# A minibinder against an Iapetusvirus virion protein

The target is a virion structural protein from Iapetusvirus, or possibly one domain of it, and the binder is a miniprotein of 90 residues.

Target sequence: MSTRKELDQLYSNVRSAVAERGWVPIEVRDPKNGANNFIYTVGLTTLKLPEVVLTGASALSQSSRYLKDFIDALVNGAPFELDVPFTFKVVDSRSDNHNRSSLRRCMLRTLTPESIKEKAYFAVNQKVCLPTHGLVQLILADDQNRLPTEKGYNATLVQPLI

Starting binder: MRKFKKIKFSKVKSPRELRMVVIRFVDEVADELGLFFQYGRLDPRFNFKALFRDKRGNTYHVELNLRDFETLREFLEELERELRRKMRRR

In silico complex, binder last:
């Protein structure tokens, strides 16, 4: 549990980072249950984009890279449509081998009003940069190219739908 | 590449298979042109939308409808033609 001073420092740090970079990702890790892990953005609304949440990141470093690459594409004008699957290519920034990049099926999932209203990741946004362009969940396909919303999704790759 | 380019769209039985085939070969076309195929989407009305990037950071948007083509080869040839045209404007 964070003290009031620790929370105020967090908000100040995030606010400064958003002012400097335009947006920042925030990683939240639950040491007891990785299914509760999530990553979310703050500041994308300044670019007229929705804020993005990624949940259940069992490999947070990889999920953080996917999120960053995806956001960079959106900022550079990649078209998007909510609740419609699409394919996104992730670049390995250290790879000199073309076989190391991969195409990943994804979707920007519309969140329920209850999910938006009661989620902690929205609370930081409210204090720092009100998301006037909405908040969505980025969901990623498994190794068989199935989304968590689809029959046959590999349930061992936990991605809670929020 | 040559094997799948001869595919007639009418012979592909499922939307999922069609999407996977189209996306795979679009990525190959991008590689041949020195472009990074960053985003691709084939909607239920057969509109294909994509974004490609070059090494300088320029972006190229493409929208084609698969219904305008009988075969994958015809579609990929038009995609390549459009990308080359857009690259010359830069």
């Amino acid at each position: 549990m964070s003290t009031r001073k620790e929370l105020d420092q967090l908000y100040s740090n995030v606010r400064s980072a958003v002012a400097e970079r335009g947006w920042v990702p925030i990683e939240v890790r639950d040491p007891k249950n990785g299914a509760n892990n999530f990553i979310y953005t703050v500041g994308l609304t300044t670019l007229k984009l929705p804020e993005v949440v990624l949940t259940g990141a069992s490999a947070l470093s990889q999920s953080s890279r996917y999120l960053k690459d995806f956001i960079d594409a959106l900022v550079n004008g990649a078209p998007f449509e909510l609740d419609v699957p699409f394919t996104f290519k992730v670049v390995d920034s250290r790879s000199d081998n073309h076989n190391r990049s991969s195409l990943r099926r994804c979707m920007l999932r519309t969140l329920t009003p209850e999910s938006i209203k009661e989620k902690a990741y929205f609370a930081v946004n409210q204090k720092v940069c009100l998301p006037t362009h909405g908040l969505v969940q980025l969901i990623l396909a498994d190794d068989q190219n199935r989304l968590p919303t689809e029959k046959g999704y590999n349930a061992t790759l936990v991605q809670p739908l929020i | 590449m040559r094997k799948f380019k001869k595919i007639k769209f009418s012979k592909v039985k499922s939307p999922r298979e069609l999407r996977m085939v189209v996306i795979r070969f679009v990525d190959e076309v991008a590689d041949e042109l020195g472009l990074f195929f960053q985003y691709g989407r084939l909607d239920p009305r057969f509109n294909f939308k994509a974004l490609f990037r070059d090494k300088r950071g320029n972006t190229y948007h493409v929208e084609l409808n698969l219904r305008d083509f009988e075969t994958l080869r015809e579609f990929l040839e038009e995609l390549e033609r459009e990308l080359r045209r857009k690259m010359r404007r830069r």

The binder's first strand runs alongside a target strand, with Gln38 and Gly40 forming backbone hydrogen bonds to target Lys89 and Thr87. On one side of this pairing, the binder's second helix brings Ile23 against target Thr87 and Leu103, while Asp27 and Asp31 form salt bridges with target Lys89. On the other, binder Tyr39, Leu51, Thr59 and His61 meet the target stretch from Asn76 to Pro79.

All structures and effects on binding described here are a prediction model's presumably reasonable guesses, not measurements. Each variant is made from and compared with the working design, the best so far.

## 1. Ile23 to Thr

Swapping binder Ile23 for Thr is predicted to diminish binding. In the second helix, isoleucine rests against target Thr87 and Leu103; with threonine, the model cannot place the binder with confidence. A hydroxyl group probably suits this largely nonpolar contact poorly. Ile23 stays.

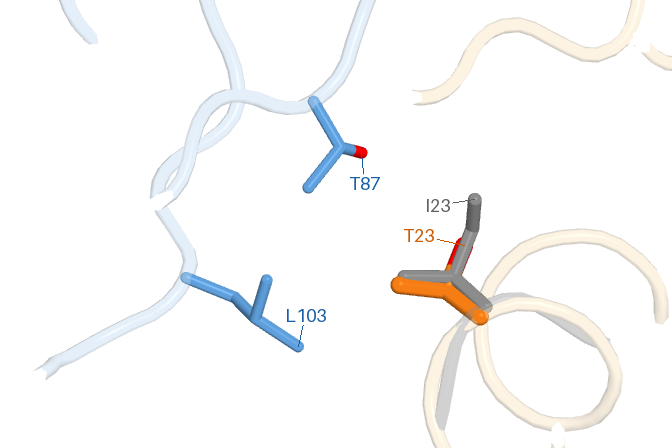
Binder Ile23 to Thr near target Thr87 and Leu103, with the old side chain gray, the new one orange and target residues blue, as in all close-ups. In every panel, a dashed line is a polar contact in that particular model; some don't hold up in repeat predictions, and the text doesn't count them.

## 2. Arg16 to Phe

With Phe in place of binder Arg16, predicted affinity is about unchanged. The loop arginine donates a hydrogen bond to the backbone of target Gln144 but lies near the like charge of Arg146. Phenylalanine loses both interactions and leans on target Arg105 and Asn145. The gains and losses may cancel, and the swap is not kept.

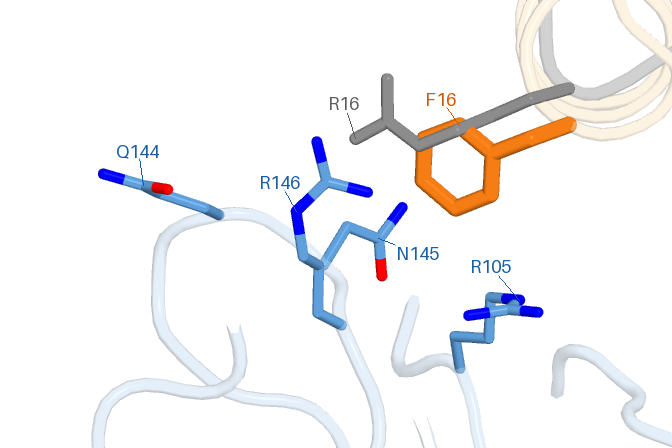
Arg16 to Phe, with target Arg105, Gln144, Asn145 and Arg146.

## 3. Ile23 to Gln

The variant with Gln for Ile23 is less likely to bind, by the model. No reliable binding arrangement replaces the one in which isoleucine meets target Thr87 and Leu103. Glutamine is long, flexible and polar, and, like threonine, it probably brings hydrogen-bonding groups to a spot better served by hydrocarbon. The working design is unchanged.

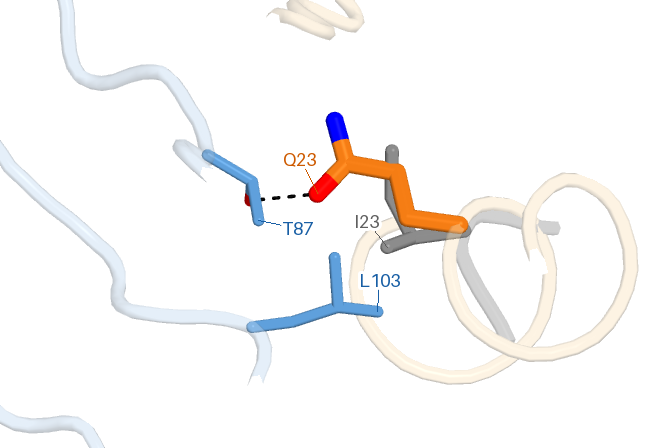
Ile23 to Gln, with target Thr87 and Leu103.

## 4. Phe37 to Gly

Replacing binder Phe37 with Gly is predicted to be damaging. The ring projects from the first strand onto target Leu103, and without it the binder's placement is uncertain. Glycine removes that hydrophobic surface and may also loosen the strand that pairs with the target. Phe37 is retained.

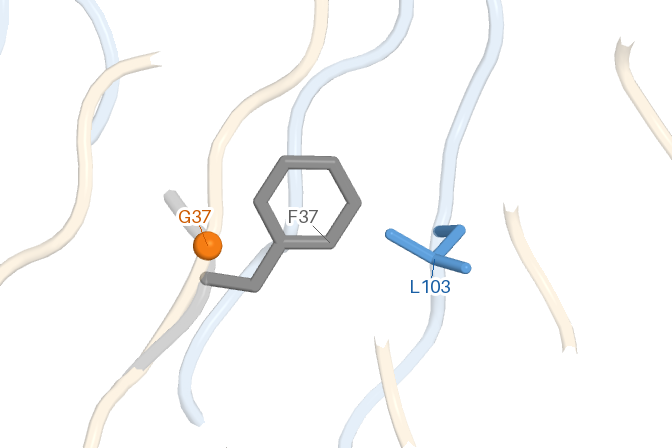
Phe37 to Gly, laid onto the earlier design's pose, with target Leu103.

## 5. Phe37 to Ile

Predicted affinity falls when Phe37 becomes Ile, and the modelled docking is again doubtful. Isoleucine is hydrophobic and well suited to strands, so those properties alone appear insufficient. Together with the glycine variant, this suggests that the reach or flat shape of the ring matters against target Leu103. The swap is dropped.

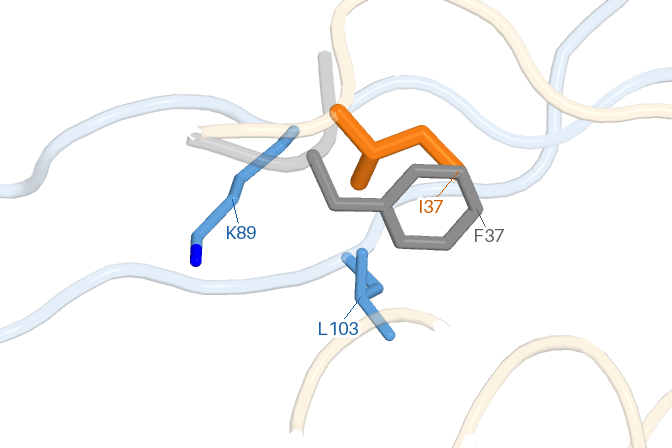
Phe37 to Ile, with target Lys89 and Leu103.

## 6. Arg2 to Glu and Tyr39 to Phe

Together, Arg2 to Glu and Tyr39 to Phe are predicted to boost binding. Position 2, in the binder's first helix, has no consistent contact with the target in either form. On the first strand, Tyr39 lies against target Ala78, Pro79 and Phe86 and hydrogen-bonds to the Pro79 backbone. Phenylalanine gives up that bond, keeps the packing and also touches target Phe80.

Elsewhere, binder Arg53 gains a salt bridge with target Asp72, and binder Arg16 loses its bond to target Gln144. A plain aromatic ring plausibly suits the hydrophobic patch, but neither swap is tested alone, so the credit cannot be assigned. Both enter the working design.

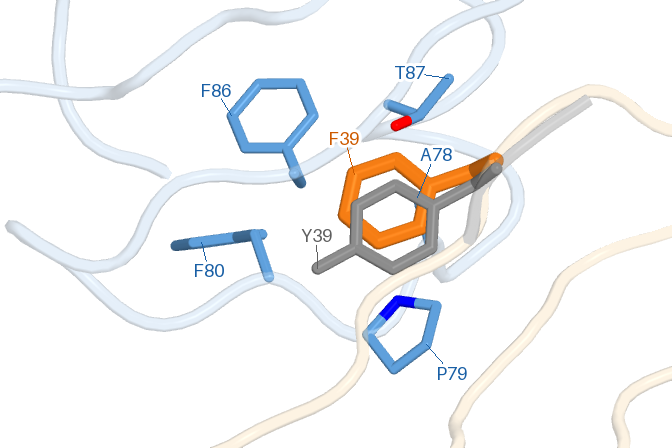
Tyr39 to Phe, with target Ala78, Pro79, Phe80, Phe86 and Thr87.

## 7. Asp27 to Met and Lys49 to Arg

Combining Asp27 to Met with Lys49 to Arg makes the design far less likely to bind, by the model. Beforehand, Asp27 in the second helix pairs with target Lys89 and touches Leu103, while Lys49 in the second strand rests on target Pro79. Afterwards there is no dependable structure of the complex. Methionine cannot form the salt bridge, which makes it a suspect, although the bulkier arginine may contribute. Neither swap is kept.

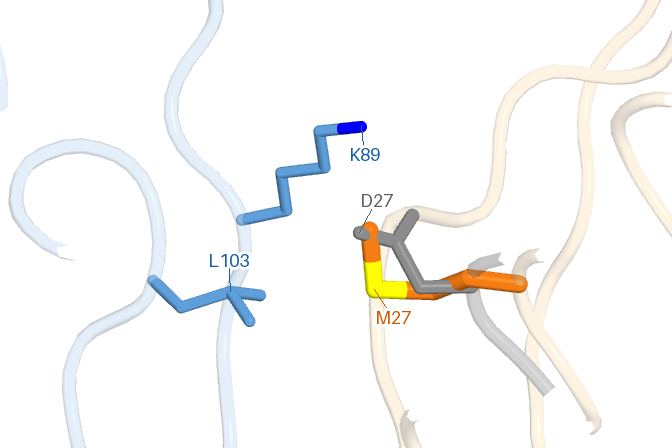
Asp27 to Met, with target Lys89 and Leu103.

## 8. Arg41 to Met

Predicted affinity rises sharply when binder Arg41 becomes Met. In the working design, this first-strand arginine bonds to the backbone of target Pro79, forms a salt bridge with Glu81 and lies across Val84 and Phe86. Methionine surrenders the polar interactions and nestles against target Phe80, Glu81, Val84 and Phe86.

In the adjoining binder loop, Pro44 now touches target Val84, and Arg45 takes over the salt bridge with Glu81. A flexible nonpolar chain seems to fit this patch better, while a neighbor satisfies the target's charge. Met41 is carried forward.

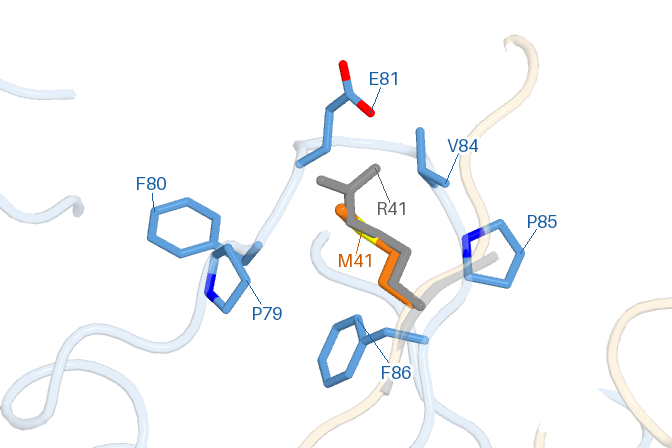
Arg41 to Met, with target Pro79, Phe80, Glu81, Val84, Pro85 and Phe86.

## 9. Ala50 to Pro

The swap of binder Ala50 to Pro is predicted to be severely damaging. Alanine only grazes target Pro79, and proline makes no lasting contact, a difference too small to explain the result. Proline lacks a backbone amide hydrogen and restricts the chain's angles, so it probably distorts the binder's second strand. Ala50 remains.

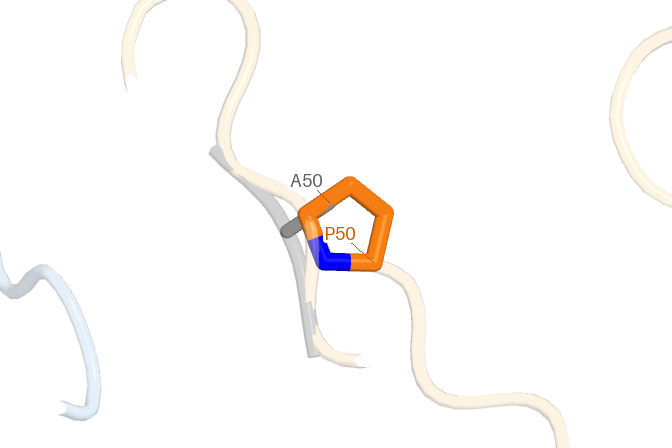
Ala50 to Pro, with no target residue close enough to be drawn.

## 10. Arg45 to Tyr

Changing binder Arg45 to Tyr is predicted to be tolerated, with little effect either way. The loop loses its salt bridge with target Glu81, and tyrosine finds no stable partner. That bridge therefore seems dispensable, and is unlikely to be the main reason for the gain with Met41. The working design keeps Arg45.

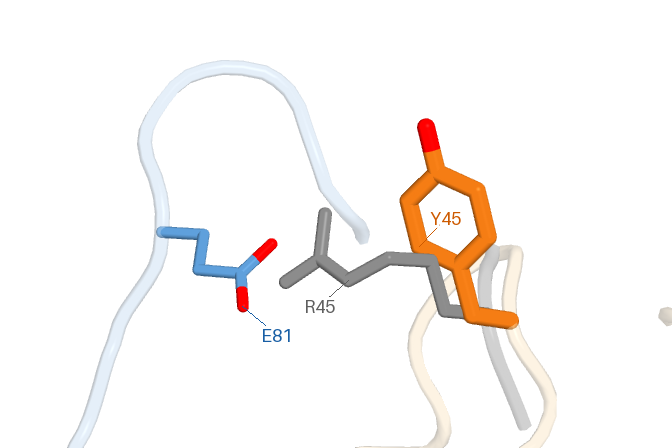
Arg45 to Tyr, with target Glu81.

## 11. His61 to Trp

Putting Trp in place of binder His61 is predicted to diminish binding greatly. From the third strand, histidine bonds to the backbone of target Asn76 and sits against Gly77. With tryptophan, the model settles on no convincing arrangement. Glycine lets a partner approach the target's main chain closely, and the larger indole may not fit there. His61 stays.

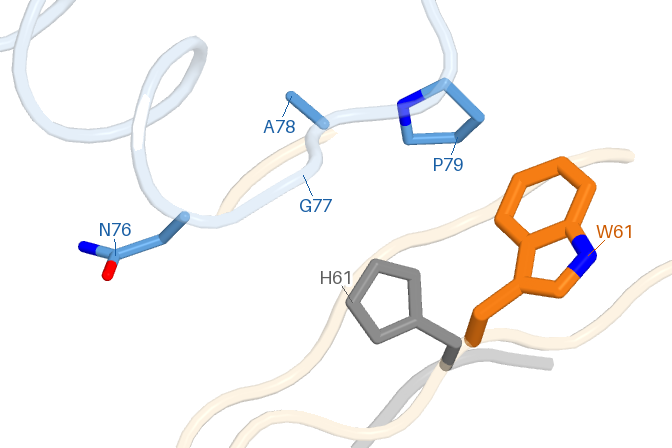
His61 to Trp, with target Asn76, Gly77, Ala78 and Pro79.

## 12. Phe36 to Tyr

With Tyr for binder Phe36, the design is about as likely to bind as before, by the model. Both rings lie against target Lys89 and Val91 from the first strand, and tyrosine adds a hydrogen bond to the Lys89 backbone. Such a bond may only repay the cost of removing water from the polar groups. The swap is not adopted.

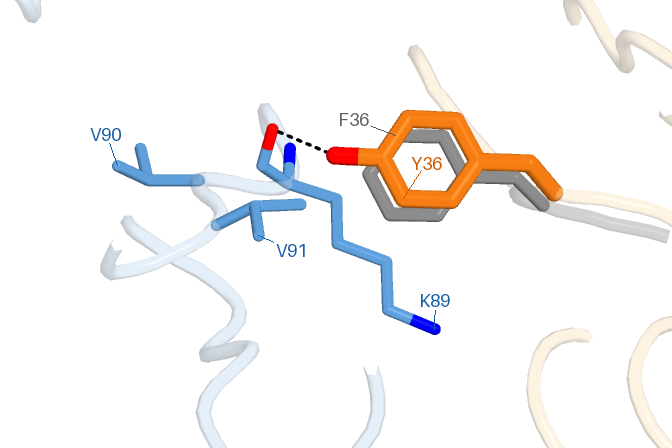
Phe36 to Tyr, with target Lys89, Val90 and Val91.

## 13. Leu42 to Lys

Predicted affinity falls steeply when binder Leu42 becomes Lys. The first-strand leucine merely brushes target Val84, yet the variant has no trustworthy bound position. The contacts do not account for so large an effect; leucine may support the binder's own structure next to Met41 in a way a charged residue cannot. Leu42 is retained.

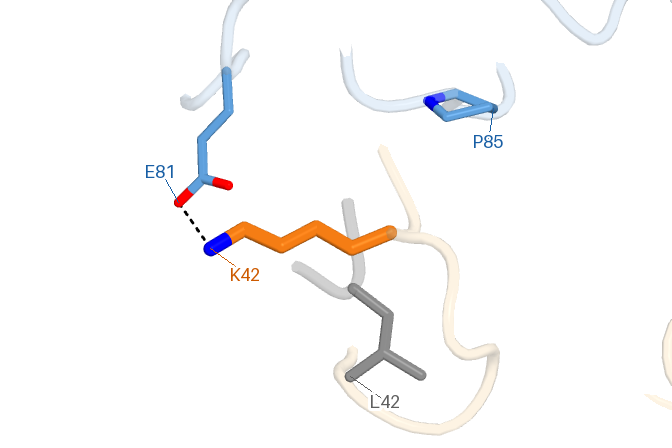
Leu42 to Lys, with target Glu81 and Pro85.

## 14. Ala50 to Val

Ala50 to Val leaves predicted binding essentially level. Like proline, valine loses the faint contact with target Pro79, and the salt bridge from binder Asp31 to target Lys89 also disappears. Valine fits readily into strands, which supports the inference that proline's problem lies in the backbone. The working design keeps alanine.

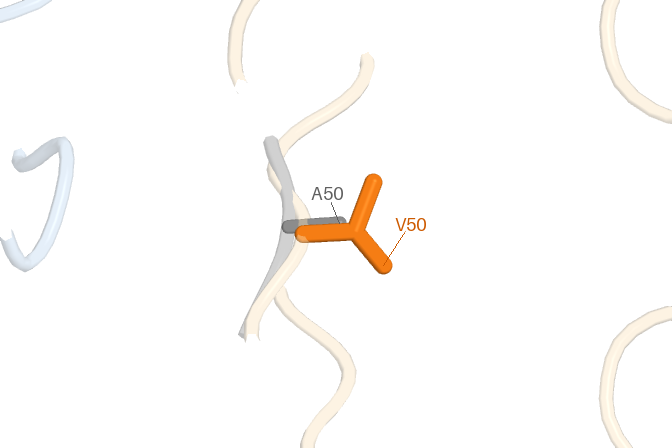
Ala50 to Val, with no target residue close enough to be drawn.

## 15. Ile23 to Val

Shortening binder Ile23 to Val is predicted to be advantageous. Isoleucine now rests on target Thr87, whereas valine only lightly touches Thr87 and Leu103. One helical turn away, binder Met20 gains contacts with target Arg105 and Asn145, so the smaller side chain may let the helix settle differently.

Valine has nearly the shape of threonine, which suggests that polarity rather than size underlay that earlier loss, although the surrounding design has since changed. Val23 joins the working design.

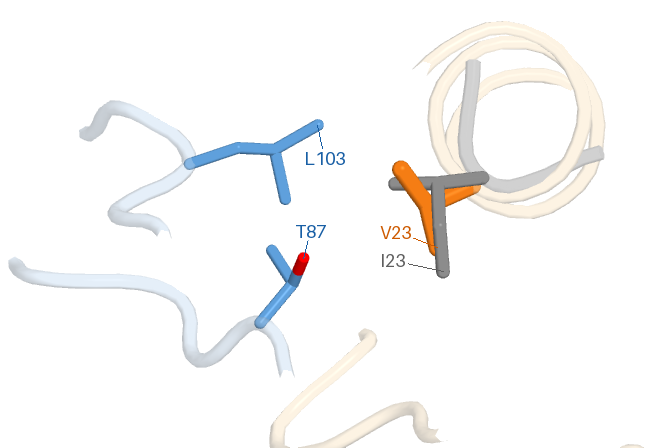
Ile23 to Val, with target Thr87 and Leu103.

## 16. Leu79 to Val

The variant with Val for binder Leu79 is more likely to bind, by the model. Neither residue makes persistent contact with the target from this position in the third helix, but binder Met20 now also reaches target Leu103. A shift in the binder's internal packing is possible, though the contacts do not establish a cause. Val79 is kept.

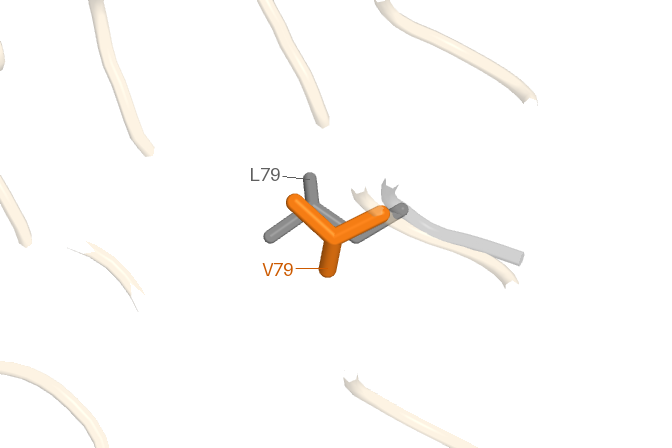
Leu79 to Val in the binder, with no target residue close enough to be drawn.

## The final design and what the target favors

The best design overall carries Arg2 to Glu, Ile23 to Val, Tyr39 to Phe, Arg41 to Met and Leu79 to Val. It is far more likely to bind than the starting design, by the model, and its interface is predicted with confidence.

Final binder: MEKFKKIKFSKVKSPRELRMVVVRFVDEVADELGLFFQFGMLDPRFNFKALFRDKRGNTYHVELNLRDFETLREFLEEVERELRRKMRRR

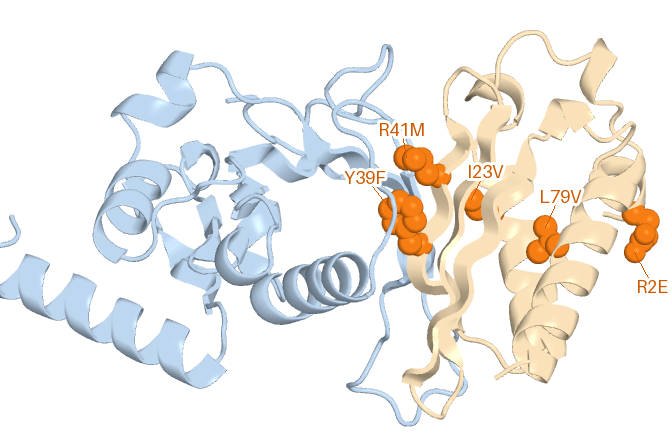
The whole final complex, with the target pale blue, the binder pale orange and the side chains that differ from the start as orange spheres.

The predictions favor a binder strand paired through Gln38 and Gly40 with target Lys89 and Thr87, flanked by well-fitted nonpolar side chains. Met41, the clearest single gain, joins Phe39 on the patch around target Phe80 and Phe86. Target Leu103 is best met by an aromatic ring at binder position 37, while either Phe or Tyr serves at 36. On the second helix, the preference is for a small nonpolar residue at 23, with Met20 lying on target Leu103, Arg105 and Asn145. An acidic residue at 27, facing target Lys89, appears worth keeping, although it is never changed alone.

The predictions argue against polar residues at binder position 23, glycine or isoleucine at 37, lysine at 42, proline at 50 and tryptophan in place of the compact His61. They show little preference between the side chains tried at loop positions 16 and 45. Overall, they reward nonpolar fit and an undisturbed binder fold more than an extra hydrogen bond or a peripheral salt bridge.